# A minibinder on the helical surface of an Arc family protein

The surface covered by this binder lies in the C-terminal half of an Arc family DNA-binding protein from Acetobacter. It is mostly helical, with leucines and isoleucines set among polar and charged side chains. All structures and outcomes described here come from a structural model, so they are plausible predictions that no measurement has verified.

Target sequence: MSESDSQFRIRLPSPLKAKVEKSAADNGRSLNSEIVIRLAREPTDNGKLMDFLREEAAELEAQIPGIKWELDQAHKRLGEMITTLTETDQPVTDDKIALLQTQTRFYRARLEEAESRLRRIRRVIEE

Starting binder, 64 residues: SEKKKEIIQKLFELSKKANLETSSAILRIIRKLIRMPDEDFDEEEGEKIVEEVEEKVEEEERER

Here is the predicted structure of the unmutated complex.
């Protein structure tokens, strides 16, 4: 019985993806199995894949501050709405609260996905 | 009331730390509290809710 496998998503350039797909088919393996076997063979022999993973990590690292900023702005707008509602007797439409909540959830989900993907990529690169 | 406002603000800060599902539930609680007249607000129940939410968020942080 093995430990459960971890999962992450990566982006491969189309020519490389096609090459790996063909190799997997030629070897009678799934794309996932082909990638795992190539990575396990010898870390230094997978330089092209490691370069792509490093580039993907760098892209995520560049994107995450912007996503954090958007989430912070969404939190600020929602917090201001909450403060306004607690300080006044004026009714506020449920549509506005729902819109702000949806924006907050959207950026929260984007941040969690980006950070989770980055952590999993770093685990592969550095170990 | 000042206590109600304090509890709402604490819940909002906790919602920012929580996972997506828990954050949505906290925000629903906040909406109910905002609509609740001050005379209907039970301070002890509010504090208990904050404690329960704090424990939930801490549990989620340990699992990450």
């Amino acid at each position: 019985m093995s430990e459960s496998d971890s999962q992450f998503r990566i982006r491969l350039p189309s020519p490389l993806k096609a090459k790996v797909e063909k190799s997997a088919a030629d070897n009678g393996r799934s794309l996932n199995s082909e990638i795992v076997i190539r990575l396990a063979r010898e870390p230094t022999d997978n330089g092209k894949l490691m370069d792509f993973l490093r580039e993907e990590a760098a892209e995520l690292e560049a994107q995450i501050p912007g996503i954090k900023w958007e989430l912070d702005q969404a939190h600020k707008r929602l917090g201001e709405m909450i403060t306004t509602l607690t300080e006044t007797d004026q009714p506020v439409t449920d549509d506005k609260i729902a819109l702000l909540q949806t924006q907050t959830r959207f950026y929260r989900a984007r941040l969690e996905e980006a950070e989770s993907r980055l952590r999993r990529i770093r685990r592969v690169i550095e170990e | 009331s000042e206590k109600k406002k304090e509890i709402i603000q604490k819940l909002f800060e906790l919602s920012k730390k929580a996972n997506l599902e828990t954050s949505s539930a906290i925000l629903r609680i906040i909406r109910k509290l905002i609509r609740m007249p001050d005379e209907d607000f039970d301070e002890e129940e509010g504090e208990k809710i904050v404690e329960e939410v704090e424990e939930k968020v801490e549990e989620e942080e340990r699992e990450r």

The binder's first helix lies along the target from His75 to Thr86, and its second reaches from Arg108 toward Asp94 and Leu85. Each mutant is made from, and compared with, the best design so far, called the reference. Swaps are always in the binder.

## The two binder helices and their partners

Once Phe12 to Thr, Ser15 to Glu, Leu20 to Met and Arg31 to Glu are introduced, the predicted interaction weakens greatly. In the reference, Phe12 rests on the target's His75, Leu78, Gly79 and Ile82, Ser15 grazes Arg108, Leu20 lies against Arg105 and Arg108, and Arg31 forms a salt bridge with Asp94. The mutant has no reliable placement. Losing the ring and reversing the charge near Asp94 are both plausible causes.

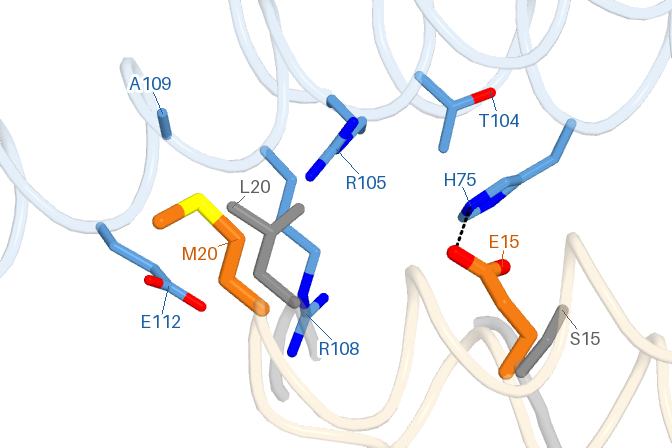
Leu20 to Met and Ser15 to Glu near the target's Arg105, Arg108 and Glu112, with old side chains gray, new ones orange and target residues blue. In every panel, a dashed line is a polar contact in that particular model; a bond that most other predictions lack is treated as absent in the text.

Predicted binding for the Ile34 to Thr mutant is lower than for the reference. Ile34, on the second helix, packs against the target's Leu85, whereas threonine only brushes Ile97. A shorter, partly polar side chain probably covers this nonpolar patch less well.

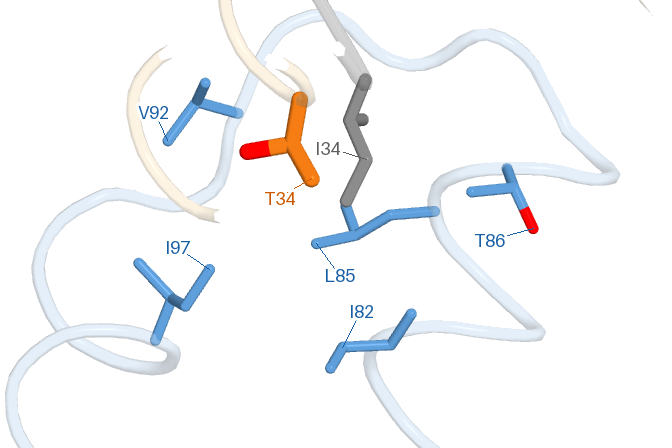
Ile34 to Thr beside the target's Leu85, Val92 and Ile97.

Leu20 to Val is expected to leave the complex about as strong as before. At the start of the second helix, valine keeps the contact with the target's Arg108, trades Arg105 for Ala109, and adds a backbone hydrogen bond to Glu112. Gains and losses may cancel, and the reference keeps leucine.

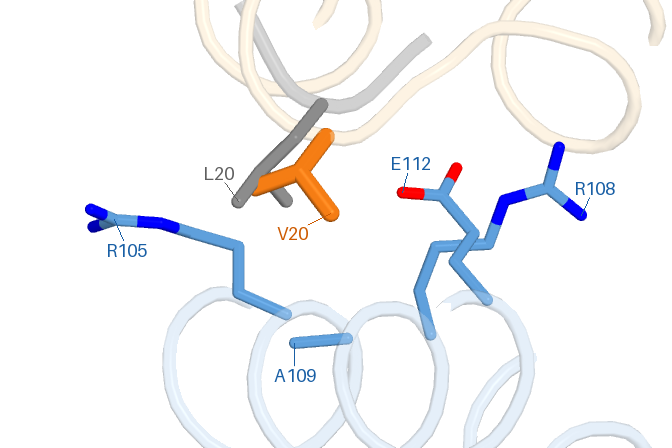
Leu20 to Val among the target's Arg105, Arg108, Ala109 and Glu112.

With Leu27 to Met, the modelled interaction strengthens, and this mutant becomes the reference. Both side chains reach from the second helix to the target's Leu78 and Gln101, so the contacts alone do not explain the gain. Unbranched, flexible methionine may fit the space more comfortably.

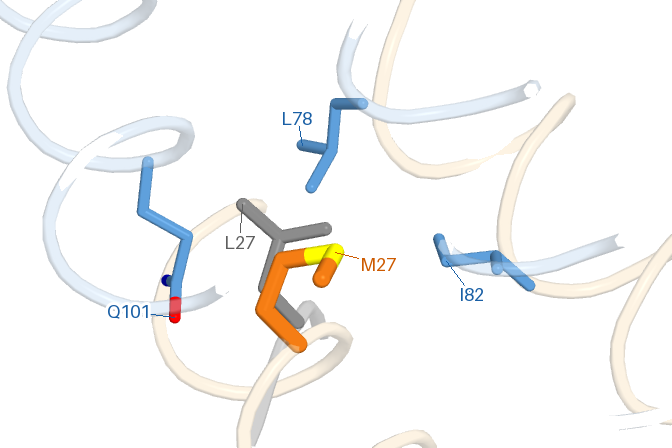
Leu27 to Met beside the target's Leu78, Ile82 and Gln101.

## The face around Gly79 and its neighbors

The Phe12 to Tyr mutant is predicted to bind less strongly than the reference. Phenylalanine lies over the target's Gly79, where the absence of a side chain leaves room for a ring. Tyrosine still packs against Leu78, Gly79 and Ile82, but exchanges packing on His75 for hydrogen bonds to the backbone of His75 and Gly79. Those bonds may not repay the cost of taking a hydroxyl out of water.

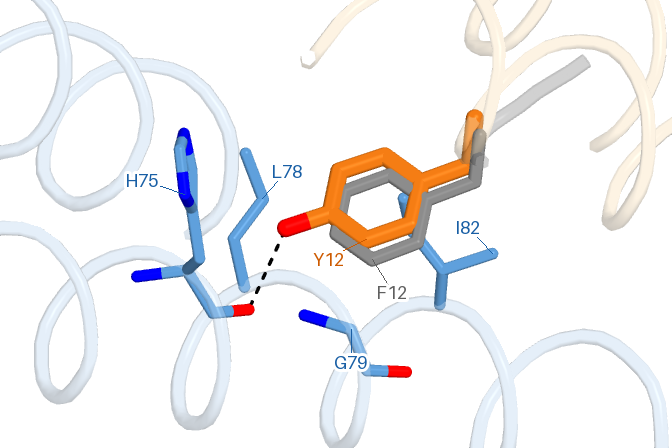
Phe12 to Tyr against the target's His75, Leu78, Gly79 and Ile82.

Together, Lys5 to Arg, Gln9 to His, Phe12 to Lys and Asn19 to Ile are expected to weaken the complex severely. In the reference, Lys5 leans on the target's Thr86, Gln9 hydrogen-bonds to Thr83, and Asn19, in the loop, skims Arg108. The model cannot place the mutant with confidence. A charge replacing Phe12 on a largely nonpolar patch is a likely contributor, though it is not isolated.

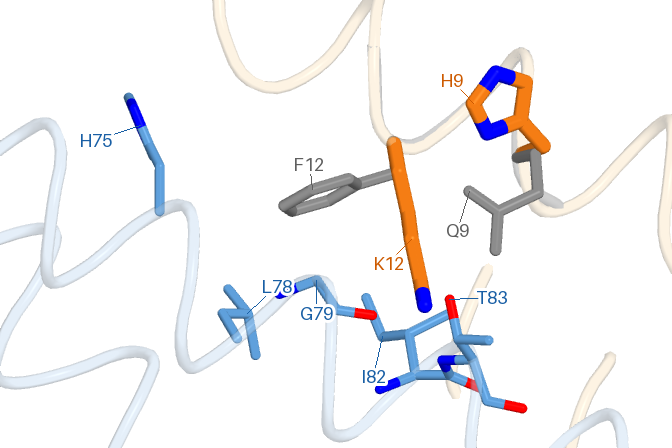
Phe12 to Lys and Gln9 to His, laid onto the earlier design's pose, near the target's Gly79, Ile82 and Thr83.

When Gln9 to Leu, Phe12 to Arg, Lys17 to Arg and Ile30 to Pro are combined, the computed interaction falls sharply. No dependable pose remains. Leucine cannot reproduce Gln9's hydrogen bond to the target's Thr83, and position 12 again carries a charge. Lys17 was only marginally in contact with Arg108, but Ile30 packed against Ile82, and proline there could also distort the second helix.

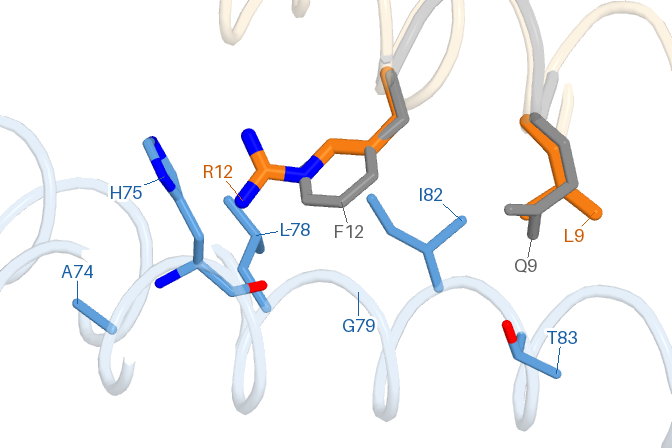
Phe12 to Arg and Gln9 to Leu, laid onto the earlier design's pose, near the target's His75, Ile82 and Thr83.

Modelled binding for the mutant with Lys5 to Glu, Lys16 to Ser, Ser23 to Tyr and Met27 to Phe is far below that of the reference. The two lysines had rested on the target's Thr86 and His75, Ser23 lay just within reach of Arg108, and Met27 met Leu78 and Gln101. The new arrangement is uncertain, but two added rings on the second helix may crowd the interface.

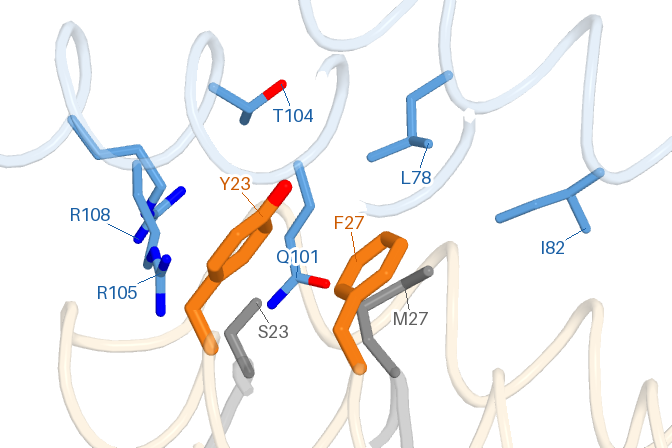
Met27 to Phe and Ser23 to Tyr near the target's Leu78, Gln101 and Arg108.

Phe12 to Leu, Asn19 to Phe, Arg31 to Ile and Arg35 to Gln are expected to leave a much weaker complex. In this reference, Arg31 packs against the target's Ile97 and hydrogen-bonds to Gln101, while Arg35 touches Val92 and pairs with Asp94. The mutant finds no convincing pose. It gives up both positive charges near Asp94 and the ring over Gly79, and adds bulk in the loop, so the cause cannot be singled out.

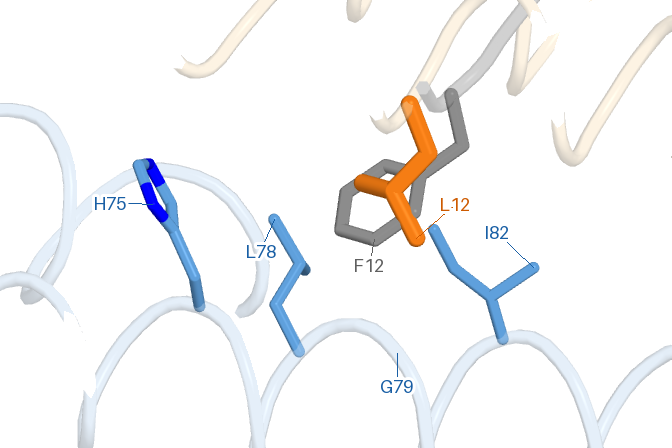
Phe12 to Leu facing the target's His75, Leu78, Gly79 and Ile82.

## The surface near Leu85 and Ile97

Once Lys16 to Arg, Ala18 to Gly, Met27 to Ala and Arg31 to Trp are introduced, the predicted interaction weakens greatly. Arg16 stays on the target's His75 and gains a salt bridge to Asp72, Gly18 preserves a backbone hydrogen bond to Arg108, and Lys5 gains a bond to the backbone of Thr86. However, Ala27 loses Leu78 and scarcely reaches Gln101, and Trp31 keeps Ile97 without the bond to Gln101. Ile34 and Arg35 also leave Val92. The new polar contacts apparently cannot offset the losses along the second helix.

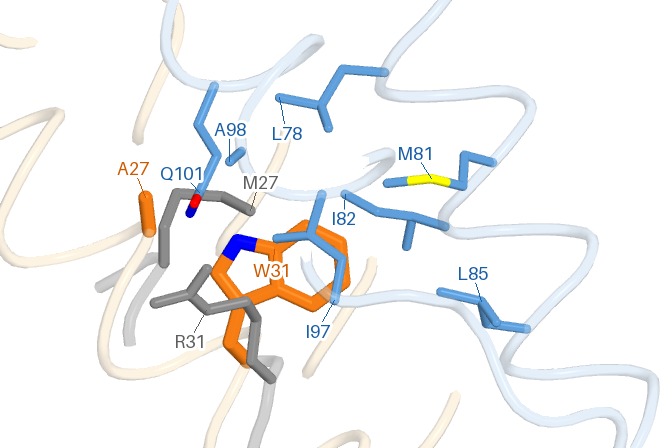
Arg31 to Trp and Met27 to Ala near the target's Leu78, Ile97 and Gln101.

Binding for the Ile34 to Ser mutant is computed to be weaker than for the reference. Isoleucine covers the target's Leu85 and Val92, while serine hardly reaches Leu85. Further contacts go as well: Leu20 with Arg105, Arg31 with Gln101, and Arg35 with Val92. Like threonine, serine seems too small and polar to seat this end of the helix.

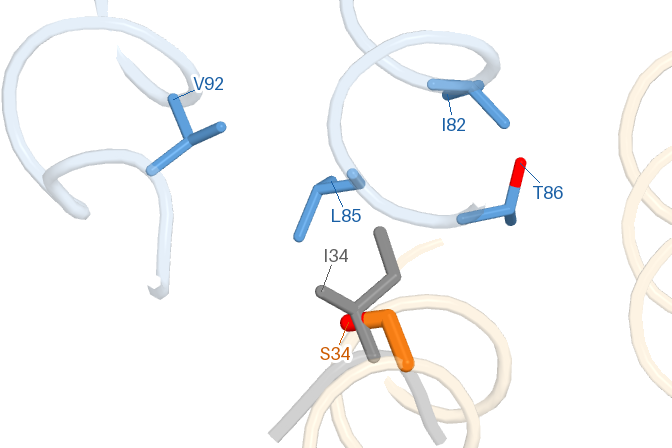
Ile34 to Ser beside the target's Leu85 and Val92.

Arg31 to Pro is expected to weaken the complex. Proline still touches the target's Ile97 but cannot hydrogen-bond to Gln101, which bonds with the backbone of Met27 instead. Leu20 loses contact with Arg105. The cost may come from the missing polar tip, from strain in the helix, or both.

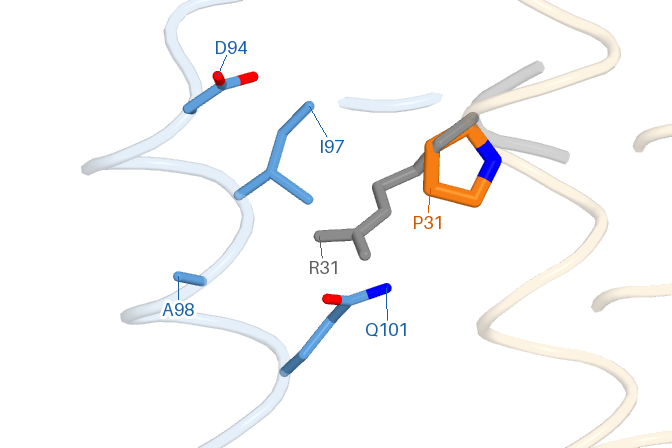
Arg31 to Pro near the target's Asp94, Ile97 and Gln101.

## The rim from Thr86 to Arg108

With Lys5 to Tyr, Gln9 to Tyr, Ala18 to Trp and Leu20 to Asp, the modelled interaction becomes far weaker. The original residues meet the target's Thr86, Thr83, Arg108 and Arg105, and the mutant has no trustworthy placement. Three new rings may be hard to accommodate. Aspartate could attract the arginines, but lacks the nonpolar surface that leucine or valine lays against them.

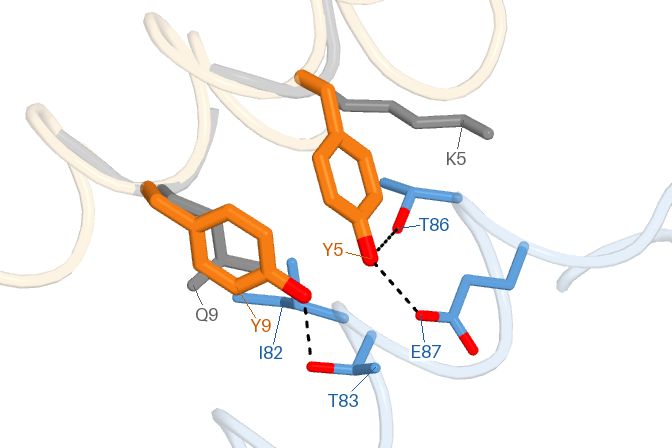
Lys5 to Tyr and Gln9 to Tyr near the target's Thr83, Thr86 and Glu87.

Predicted binding for the Ile34 to Leu mutant is higher than for the reference, which it replaces. Leucine keeps the packing against the target's Leu85, although both it and Arg35 lose Val92, so the contacts offer no clear explanation. Leucine is as nonpolar as isoleucine and generally suits helices better, which may help.

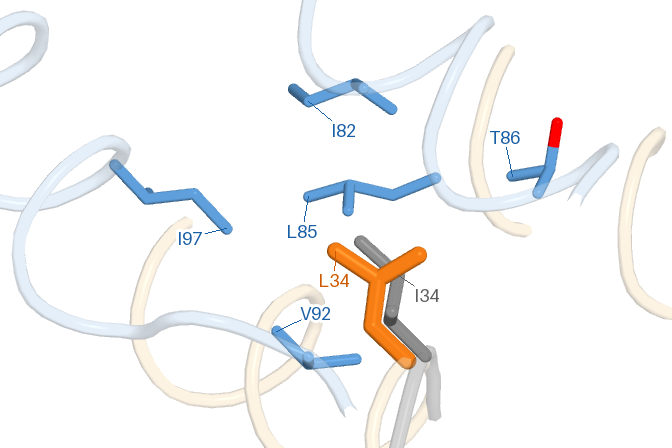
Ile34 to Leu beside the target's Ile82, Leu85 and Val92.

Ile8 to Ala, Lys16 to Tyr, Ala18 to Val and Arg31 to Lys are together expected to weaken the complex greatly. In the reference, Ile8 packs against the target's Thr86, Lys16 against His75, and the Ala18 backbone bonds to Arg108. Arg31 engages Asp94, Ile97 and Gln101. The mutant's position is unresolved. Trimming Ile8 could remove useful packing, and branched valine could disturb the loop.

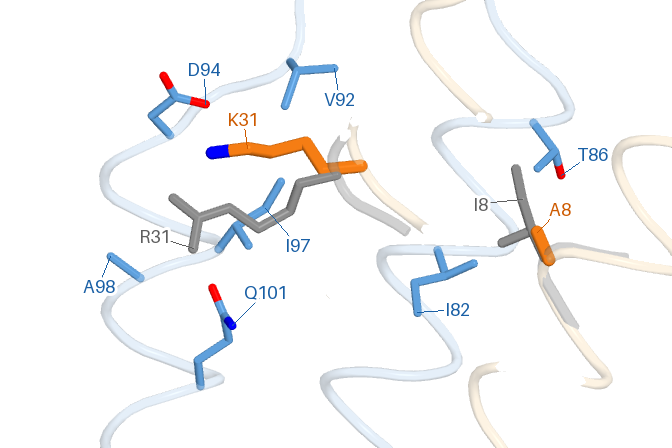
Arg31 to Lys and Ile8 to Ala near the target's Thr86, Asp94 and Ile97.

Once Gln9 to His, Lys16 to Tyr, Leu20 to Val and Arg31 to Lys are introduced, the predicted interaction strengthens, and all four are kept. His9 packs against the target's Thr83, which Gln9 had by now only grazed. Tyr16 extends from His75 to Leu71 and Asp72, hydrogen-bonding to the latter. Val20 holds Arg105 and Arg108 and adds Ala109 and Glu112. Lys31 retains Ile97 and Gln101 but loses the Asp94 salt bridge, while Ser23 now packs against Arg108 and Arg35 regains Val92.

Broader coverage may explain the gain, but no single swap can be credited, and Val20 alone made little difference earlier. Since Tyr16 and Lys31 are tolerated here, the preceding mutant's loss more likely involves Ala8 or Val18.

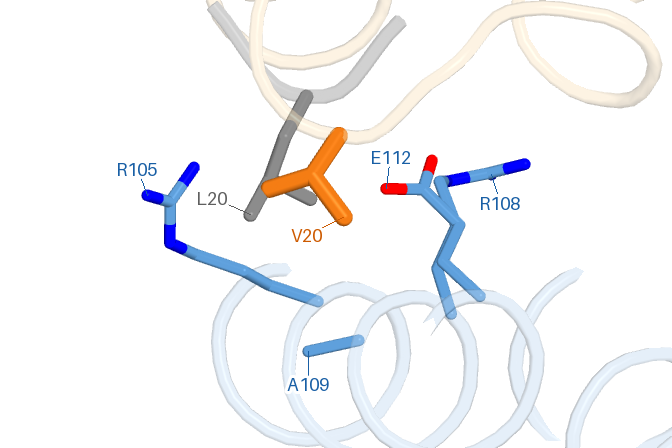
Leu20 to Val against the target's Arg105, Arg108, Ala109 and Glu112.

## What the target surface favors

The best design carries His9, Tyr16, Val20, Met27, Lys31 and Leu34. It has a confidently modelled interface and is predicted to bind far better than the starting binder.

Final binder: SEKKKEIIHKLFELSYKANVETSSAIMRIIKKLLRMPDEDFDEEEGEKIVEEVEEKVEEEERER

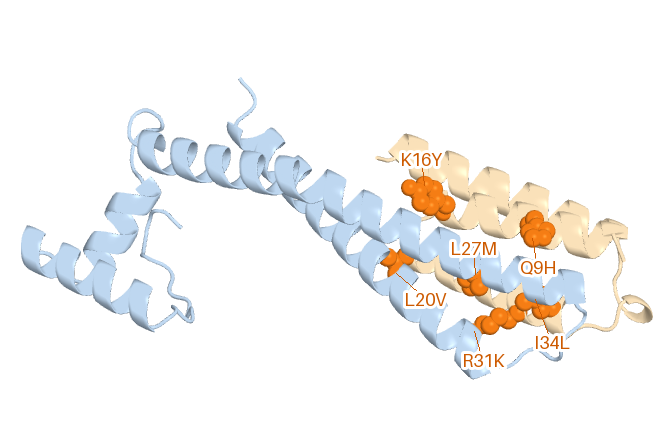
The whole final complex, with the target pale blue, the binder pale orange and side chains that differ from the start as orange spheres.

The predictions favor a nonpolar center: phenylalanine at binder position 12 over the target's Gly79, methionine at 27 against Leu78, Ile82 and Gln101, and leucine at 34 against Leu85. Position 20 accepts leucine or valine beside Arg108.

Around that center, the favored design uses long, positively charged side chains at binder positions 31 and 35, meeting the target's Gln101 and Asp94 respectively. It keeps Lys5 and Ile8 on Thr86 and Ala18 beside Arg108. His9 and Tyr16 add rings at the rim, though they are supported only as part of a combination.

The clearest things to avoid, according to the predictions, are tyrosine at 12, small polar residues at 34 and proline at 31. Other replacements of Phe12, and alanine or phenylalanine at 27, are also suspect, but appear only alongside other swaps. Added hydrogen bonds or salt bridges are not expected to make up reliably for lost nonpolar packing.